# Nanobody swaps against Ignicoccus SRP19

The site on the signal recognition particle 19 kDa protein (SRP19) from Ignicoccus posed a mixed chemical problem. Aliphatic and aromatic side chains lay among lysines, arginines and glutamates, so a binder had to cover greasy surface while accommodating nearby charges.

Target sequence: MTLKKYKGKYVILWPQYFDSSLSRKEGRRVPRELAVARPSQKELLEVAAALGLEAKPLEGKYPREWWNKEGPVLVEKRGSKREVITLLAKELRRRRYGK

Starting nanobody (VHH): QVKLQESGGGLVQPGESLTLSCAVSVRIDDDTILGWYRQAPGKQREMVASIRDDGVAKYLDSVKGRFTVSRDNTKNTVKLQMNSLKPEDTAIYYCNAHFLEGVRLVEYWGQGTQVTVSS

A model of the two together, with the target as the first chain:
Amino acid sequence: MTLKKYKGKYVILWPQYFDSSLSRKEGRRVPRELAVARPSQKELLEVAAALGLEAKPLEGKYPREWWNKEGPVLVEKRGSKREVITLLAKELRRRRYGK
Amino acid sequence: QVKLQESGGGLVQPGESLTLSCAVSVRIDDDTILGWYRQAPGKQREMVASIRDDGVAKYLDSVKGRFTVSRDNTKNTVKLQMNSLKPEDTAIYYCNAHFLEGVRLVEYWGQGTQVTVSS
């Protein structure tokens, strides 16, 4: 059996989800203690790769109102979207702050 | 395939309110971005309000405090509450959605509903 169900199912992760400089109303989705200042698309891609998750920059048409200069990433959904967000947040902090 | 159907437009006097509703023919999920755009005669289409699955919303500056966008994923709907309407709000209002399809984000539009505020 192939693992096509994981390769065919992804979630969109926006850098704002992880940004300690933003409030939850502004788009942060993790507690500030799990966030980092101004995370980048490149960092999210590297973090996903370190966790063994397929990831790529998002393609297609996107609402410009939500996209900053560094767009969102598409990440393999392993578990719920919330679990993927938490997993990436922890690894992102480890890479940024050594924790 | 994906169909967006607006309702709730009409003719009103300044200061009155309208509620626009948009029915979405497919399931709205954690990656769906929904919004409302408008186009007045002779002008370019502009974003009025956009809302993510977590309820975070963005608004055109001229409508902040007067308009409220909301979504109900269980009913596959997005709504725009428009209060304190002004003649400058006169436009065709379009429902807009972005869906993740495979590995691409795909944009869909409704046919539009006319909102006219008398001057």

Residues are numbered sequentially along each chain, with no antibody numbering scheme. All structures and outcomes here were computed from models of the interface, not measured. Each mutant was built on the running best and compared with it, beginning with the starting nanobody.

## D31S

D31S left the modelled interface about as good as before, and was not kept. In CDR1, Asp31 had touched the target's Val11 and Ile12, hydrogen-bonded to the Ile12 backbone and formed a salt bridge with Lys81. Serine retained only the Ile12 packing. New CDR3 contacts with the target's Lys56 and Glu59 may have compensated.

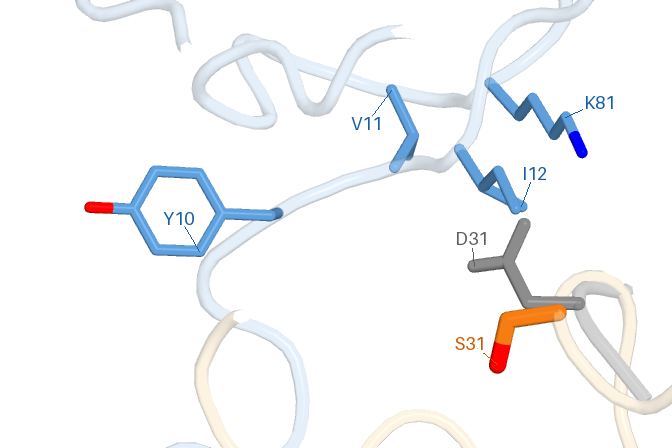
D31S near target Val11, Ile12 and Lys81, with the old side chain gray, the new one orange and target residues blue. The close-ups each come from a single predicted structure, whose polar contacts are dashed; the text follows the consensus of the predictions, so the two can differ.

## V103L

V103L gave a better predicted binder and became the running best. Val103, in CDR3, had rested against the target's Tyr10 and Leu74. Leucine kept both and also reached Lys56. Its extra carbon probably covered more of this patch, where even a lysine offers a hydrocarbon stem to pack against.

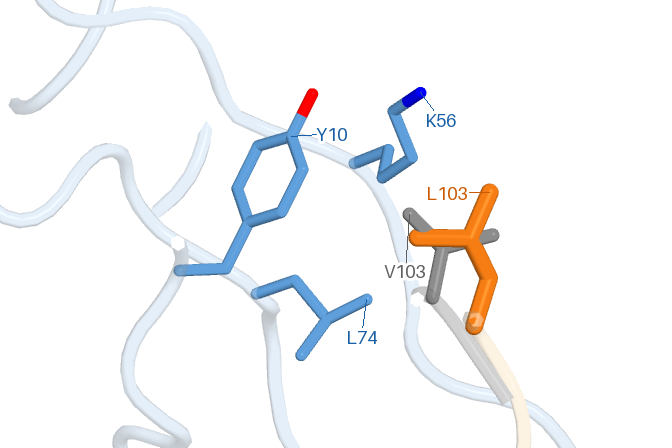
V103L beside target Tyr10, Lys56 and Leu74.

## D31Y + S50H + D53Q

With D31Y + S50H + D53Q, the modelled interface deteriorated sharply, and the swaps were dropped. Tyr31 found the target's Lys7 and Tyr10 backbone but gave up the Lys81 salt bridge. In CDR2, His50 touched target Pro63 in place of serine's hydrogen bonds to Glu65 and Trp66, while Gln53 lost the salt bridge to Arg29. Removing two acids beside basic target residues may have been costly, though no swap could be blamed alone.

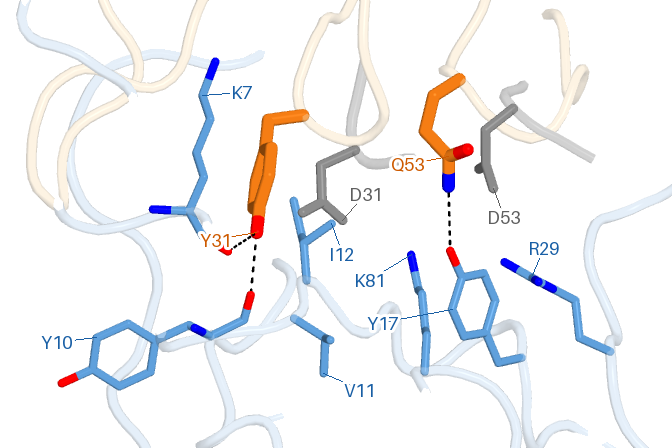
D31Y and D53Q with target residues including Lys7, Tyr10, Arg29 and Lys81.

## I33S

I33S was computed to be unfavorable and was discarded. Ile33, in CDR1, had lain against the target's Pro63 and Trp66. Serine still touched Trp66 and hydrogen-bonded to Tyr62, but lost Pro63, and the binder's Leu105 lost its backbone hydrogen bonds. A small hydroxyl side chain was probably a poor replacement for hydrocarbon among these rings.

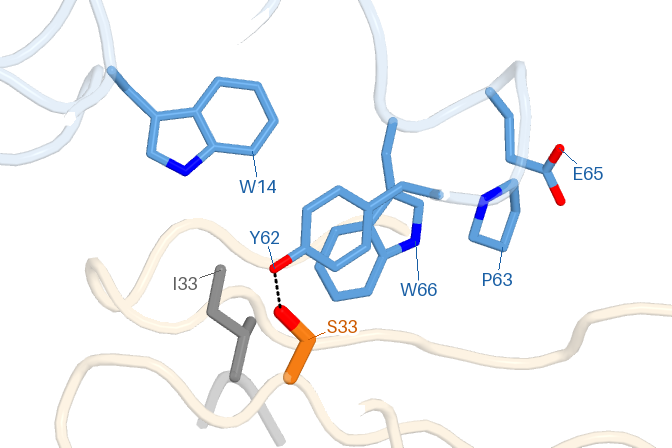
I33S among target Trp14, Tyr62, Pro63 and Trp66.

## K58N + H98L

The K58N + H98L mutant was a poorer predicted binder, so the running best stood. The long Lys58 of CDR2 had contacted the target's Glu26, Glu65 and Trp66, including a hydrogen bond to the Glu65 backbone. The shorter asparagine reached only Trp66. In CDR3, Leu98 merely grazed the target where histidine had packed against Tyr62 and Pro63. Either loss could have contributed.

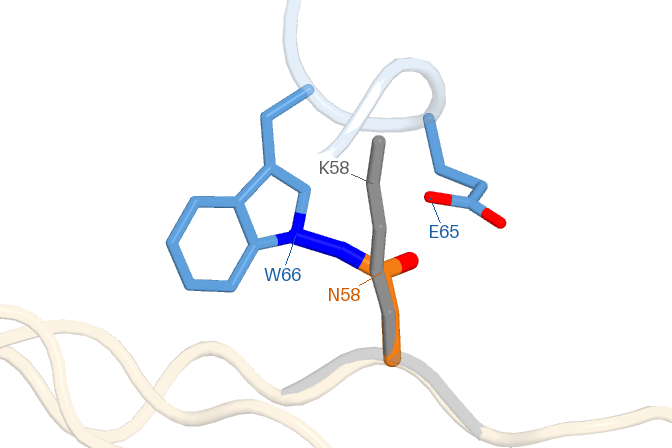
K58N near target Glu65 and Trp66, with the old binder laid onto the new pose.

## D30N + R52H + K58E

D30N + R52H + K58E was computed to be roughly neutral and was not adopted. The binder shifted, and both Asn30 and Asp31 were left without their contacts to target Lys81. His52 hydrogen-bonded to the target's Tyr17 and Arg29, removing the like-charge pairing of Arg52 with Arg29. Glu58 traded lysine's contacts for target Tyr62 and a salt bridge with Arg64. The gains in CDR2 seemingly offset the losses in CDR1.

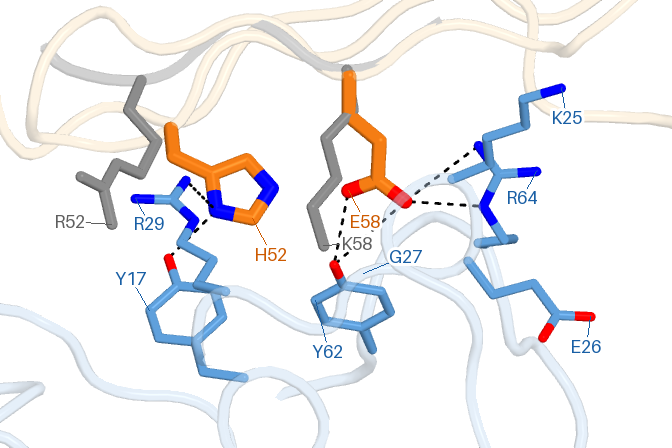
R52H and K58E near target Tyr17, Arg29, Tyr62 and Arg64, with the old binder laid onto the new pose.

## V56G + L100Q + R104I

V56G + L100Q + R104I made a much poorer predicted binder and was set aside. Glycine gave up most of the packing that Val56, in CDR2, had made on target Trp66. In CDR3, Gln100 kept leucine's partners, target Ile12 and Leu74, and added Lys7, but put a polar amide on a greasy surface. Ile104 touched target Glu59, which arginine had only brushed. Weaker hydrophobic coverage at two places was a plausible cause.

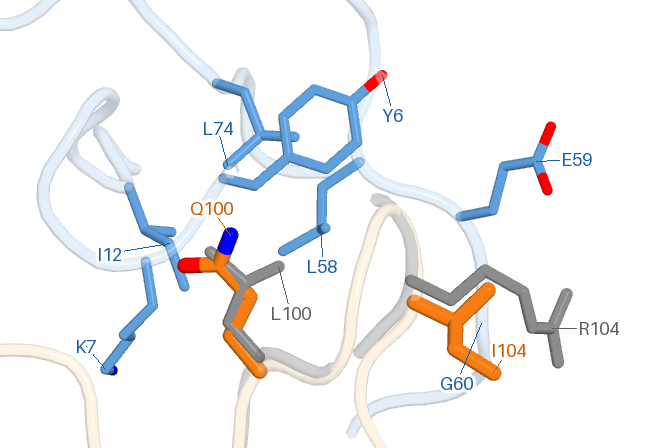
L100Q and R104I with target Lys7, Ile12, Glu59 and Leu74.

## H98A

H98A made no clear difference to the modelled interface and was not carried forward. Alanine kept the contact with target Pro63 but lost Tyr62. Nearby, the backbone hydrogen bond to target Glu59 passed from the binder's Leu105 to Leu103. The histidine ring appeared dispensable, which suggests that Leu98 need not explain the earlier K58N + H98L result.

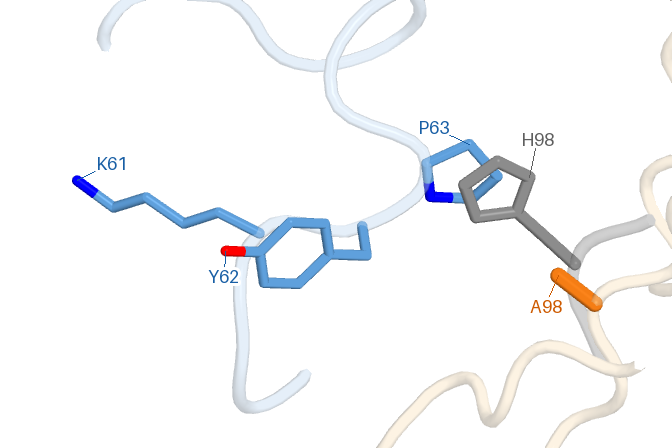
H98A beside target Lys61, Tyr62 and Pro63.

## L100Q + L105S

The modelled interface deteriorated with L100Q + L105S, and neither swap was kept. Gln100 again set an amide against the target's Ile12 and Leu74. Leu105, also in CDR3, had packed against target Trp14, Leu58 and Tyr62, with backbone hydrogen bonds to Glu59 and Lys61. Serine kept those bonds and added another to the Lys61 backbone, but lost Trp14. The extra polar contact apparently did not repay the loss of two leucines.

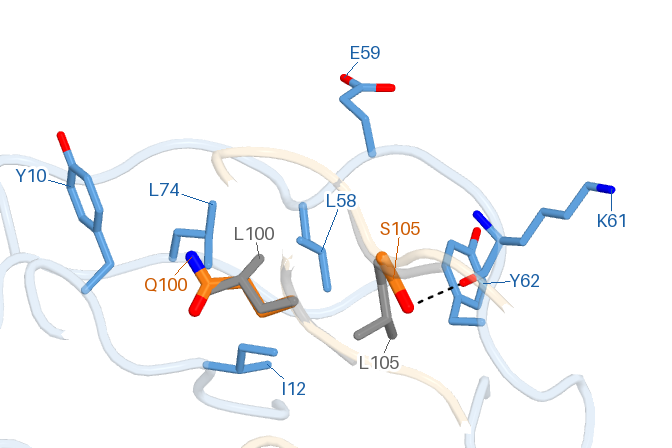
L105S and L100Q with target Ile12, Leu58, Lys61, Tyr62 and Leu74.

## D31E + I33L + R52Q

D31E + I33L + R52Q was a comparable predicted binder, leaving the running best unchanged. Glu31 reproduced aspartate's contacts, including the salt bridge to target Lys81. Leu33 held target Pro63 but not Trp66. Gln52 stayed on Trp66 and exchanged arginine's hydrogen bond to the target's Gly27 backbone for one to Arg29. These swaps largely preserved the local chemistry, which may explain the tie.

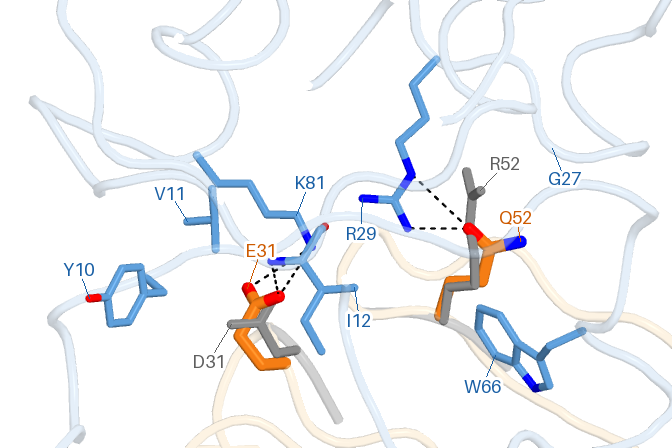
D31E and R52Q with target Ile12, Arg29, Trp66 and Lys81.

## D30L + S50A + L105I

D30L + S50A + L105I was computed to be unfavorable and went no further. Leu30 still touched target Lys81 but lacked the backbone hydrogen bond that Asp30 had made. Ala50 had no hydroxyl to bond with target Glu65 and Trp66. Ile105 kept only target Leu58, losing the aromatic contacts and backbone pairing, perhaps because it branches closer to the main chain than leucine. The three losses could not be separated.

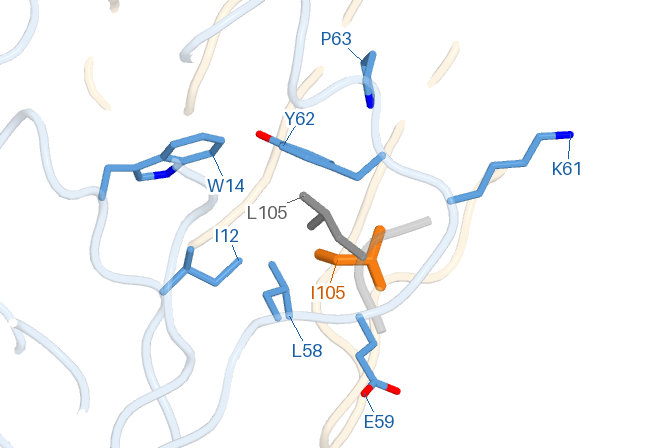
L105I near target Trp14, Leu58, Glu59, Lys61 and Tyr62.

## L103T + L105W

L103T + L105W yielded a poorer predicted binder and was dropped. Thr103 touched the same target residues as leucine, Tyr10, Lys56 and Leu74, with a smaller, more polar side chain. Trp105 spread across target Ile12, Leu58, Tyr62 and Pro63, but the backbone hydrogen bonds to Glu59 and Lys61 disappeared. The bulky ring may have pushed the two main chains apart.

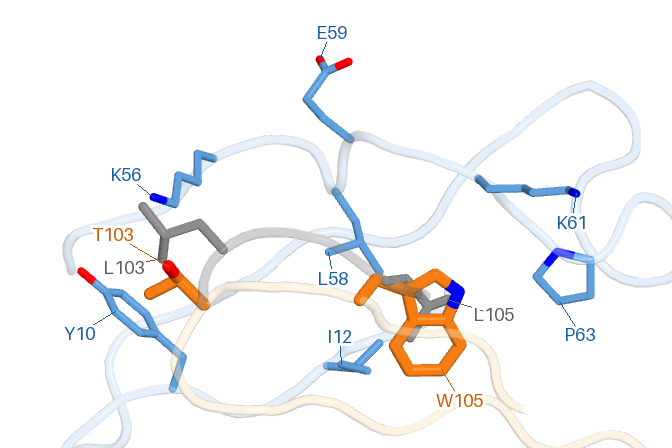
L105W and L103T with target Tyr10, Ile12, Lys56, Leu58 and Pro63.

## L103F + E107H

With L103F + E107H, the modelled interface deteriorated greatly, so the pair was rejected. Phe103 met the target's Tyr10, Lys56 and Leu74, just as leucine had. Glu107, in CDR3, had only skimmed target Lys61, and histidine made no lasting contact. The contacts did not explain so large a drop; an awkward ring fit or the loss of an acid near lysine were both possible.

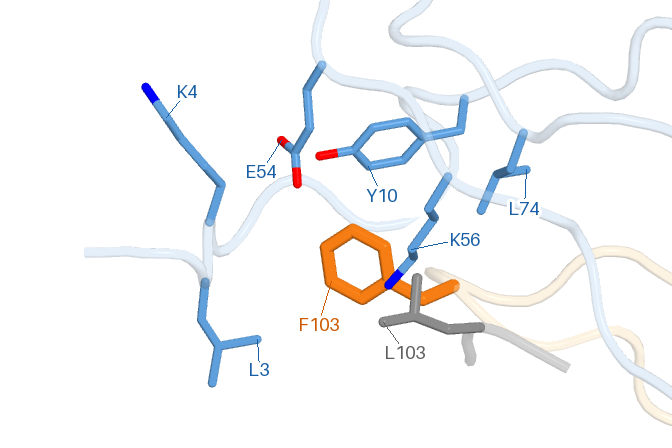
L103F among target residues including Tyr10, Lys56 and Leu74.

## D54G + A57T

The modelled interface improved with D54G + A57T, and this mutant became the running best. In CDR2, Gly54 gave up aspartate's salt bridge to target Arg29, while Thr57, like alanine, hardly touched Trp66. The gains came elsewhere: the binder's Asp30 formed salt bridges with target Arg29 and Lys81, and Ile33 reached Trp14. The benefit therefore seemed indirect, perhaps through a resettling of the loops.

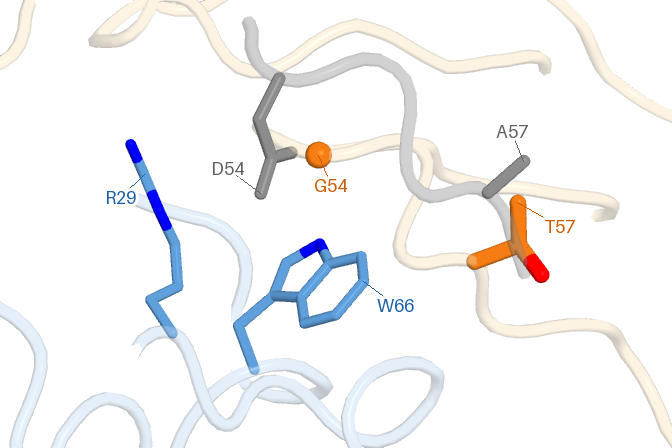
D54G and A57T near target Arg29 and Trp66.

## V56Q + L105Y

V56Q + L105Y was computed to be unfavorable and was not retained. Gln56 moved from target Trp66 to Trp67 and hydrogen-bonded to the Gly27 backbone. Tyr105 kept leucine's contacts and added target Ile12 and Trp14. However, the binder shifted and its Asp30 lost the salt bridges to Arg29 and Lys81, which may have outweighed the local gains.

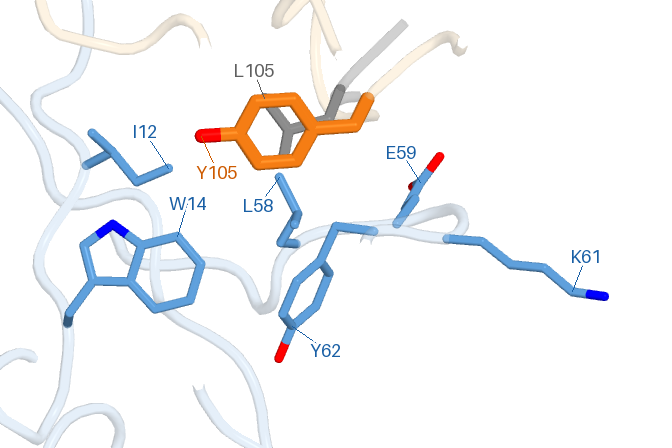
L105Y with target Ile12, Trp14, Leu58, Glu59 and Tyr62.

## D30E + L103I + L105K

D30E + L103I + L105K produced a far poorer predicted binder and was discarded. Glu30 kept the salt bridge to target Arg29 but not the one to Lys81. Ile103 touched only target Tyr10, losing Lys56 and Leu74. Lys105 lay against target Gly60 and Tyr62, without leucine's Leu58 packing or backbone bond to Glu59. CDR3 had probably lost much of its hydrophobic hold.

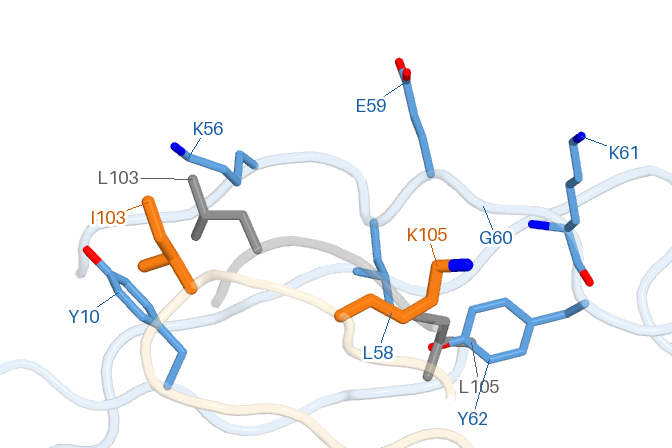
L105K and L103I with target Tyr10, Lys56, Leu58, Gly60 and Tyr62.

## R52M + G54D + H98F

R52M + G54D + H98F was computed to be favorable and became the running best. Arg52 had lain against the target's Trp14 and Trp66; methionine packed on Trp14 and Trp67 without bringing a positive charge. Phe98 extended histidine's contact with target Pro63 to Lys61 and Tyr62. The restored Asp54, like glycine, made no persistent contact. Better nonpolar packing against the target's rings was a likely reason, although no swap was tested alone.

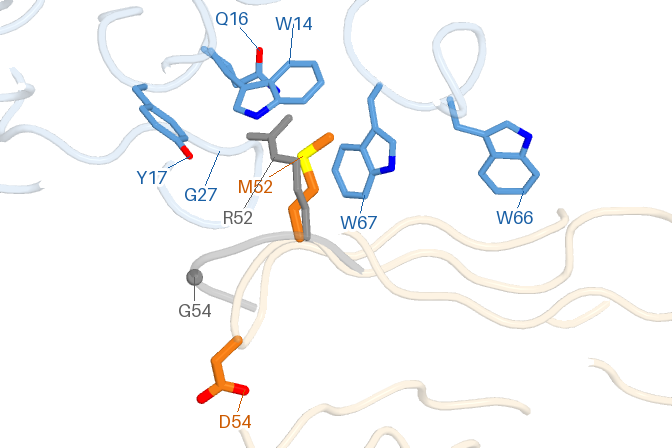
R52M and G54D near target Trp14, Tyr17, Trp66 and Trp67.

## The final design

The best design overall carried R52M + A57T + H98F + V103L, with position 54 back at its original aspartate. It was a far better predicted binder than the start, and its interface was modelled with confidence.

Final sequence: QVKLQESGGGLVQPGESLTLSCAVSVRIDDDTILGWYRQAPGKQREMVASIMDDGVTKYLDSVKGRFTVSRDNTKNTVKLQMNSLKPEDTAIYYCNAFFLEGLRLVEYWGQGTQVTVSS

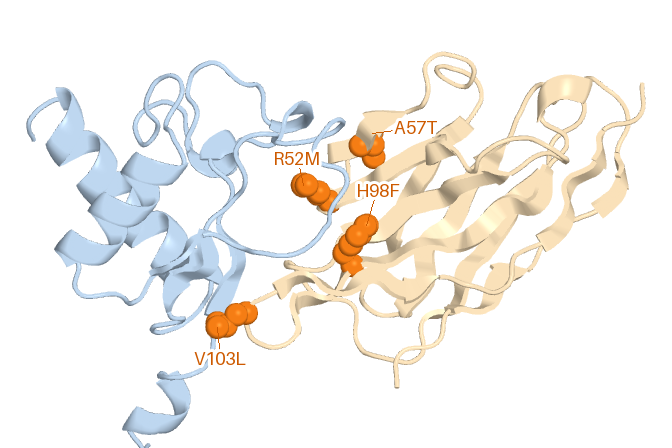
The final complex, with the target pale blue, the binder pale orange and side chains that differ from the start as orange spheres.

## What the target wants from a binder

The predictions favored leucines at binder positions 100, 103 and 105, covering the target's Tyr10, Ile12, Leu58, Tyr62 and Leu74, with the backbone at 105 paired to Glu59. Leu103 had the clearest support, from a single swap. Every mutant that replaced one of these leucines fared worse, whether with a polar, aromatic or beta-branched residue, though always alongside other swaps.

The target's Trp14, Tyr62, Pro63, Trp66 and Trp67 suited mostly nonpolar partners: the binder's Ile33, Met52, Val56 and Phe98, with Ser50 supplying a hydrogen bond and Lys58 its long stem. Positions 52 and 98 tolerated several chemistries, whereas serine at 33 was unfavorable.

At the basic edge, the models favored acids at binder positions 30, 31 and 53, facing target Arg29 and Lys81, although the salt bridges from 31 and 54 could each be spared. The main things to avoid were trading hydrophobic packing for an extra hydrogen bond, stripping several acids at once, and adding bulk that displaced contacts elsewhere.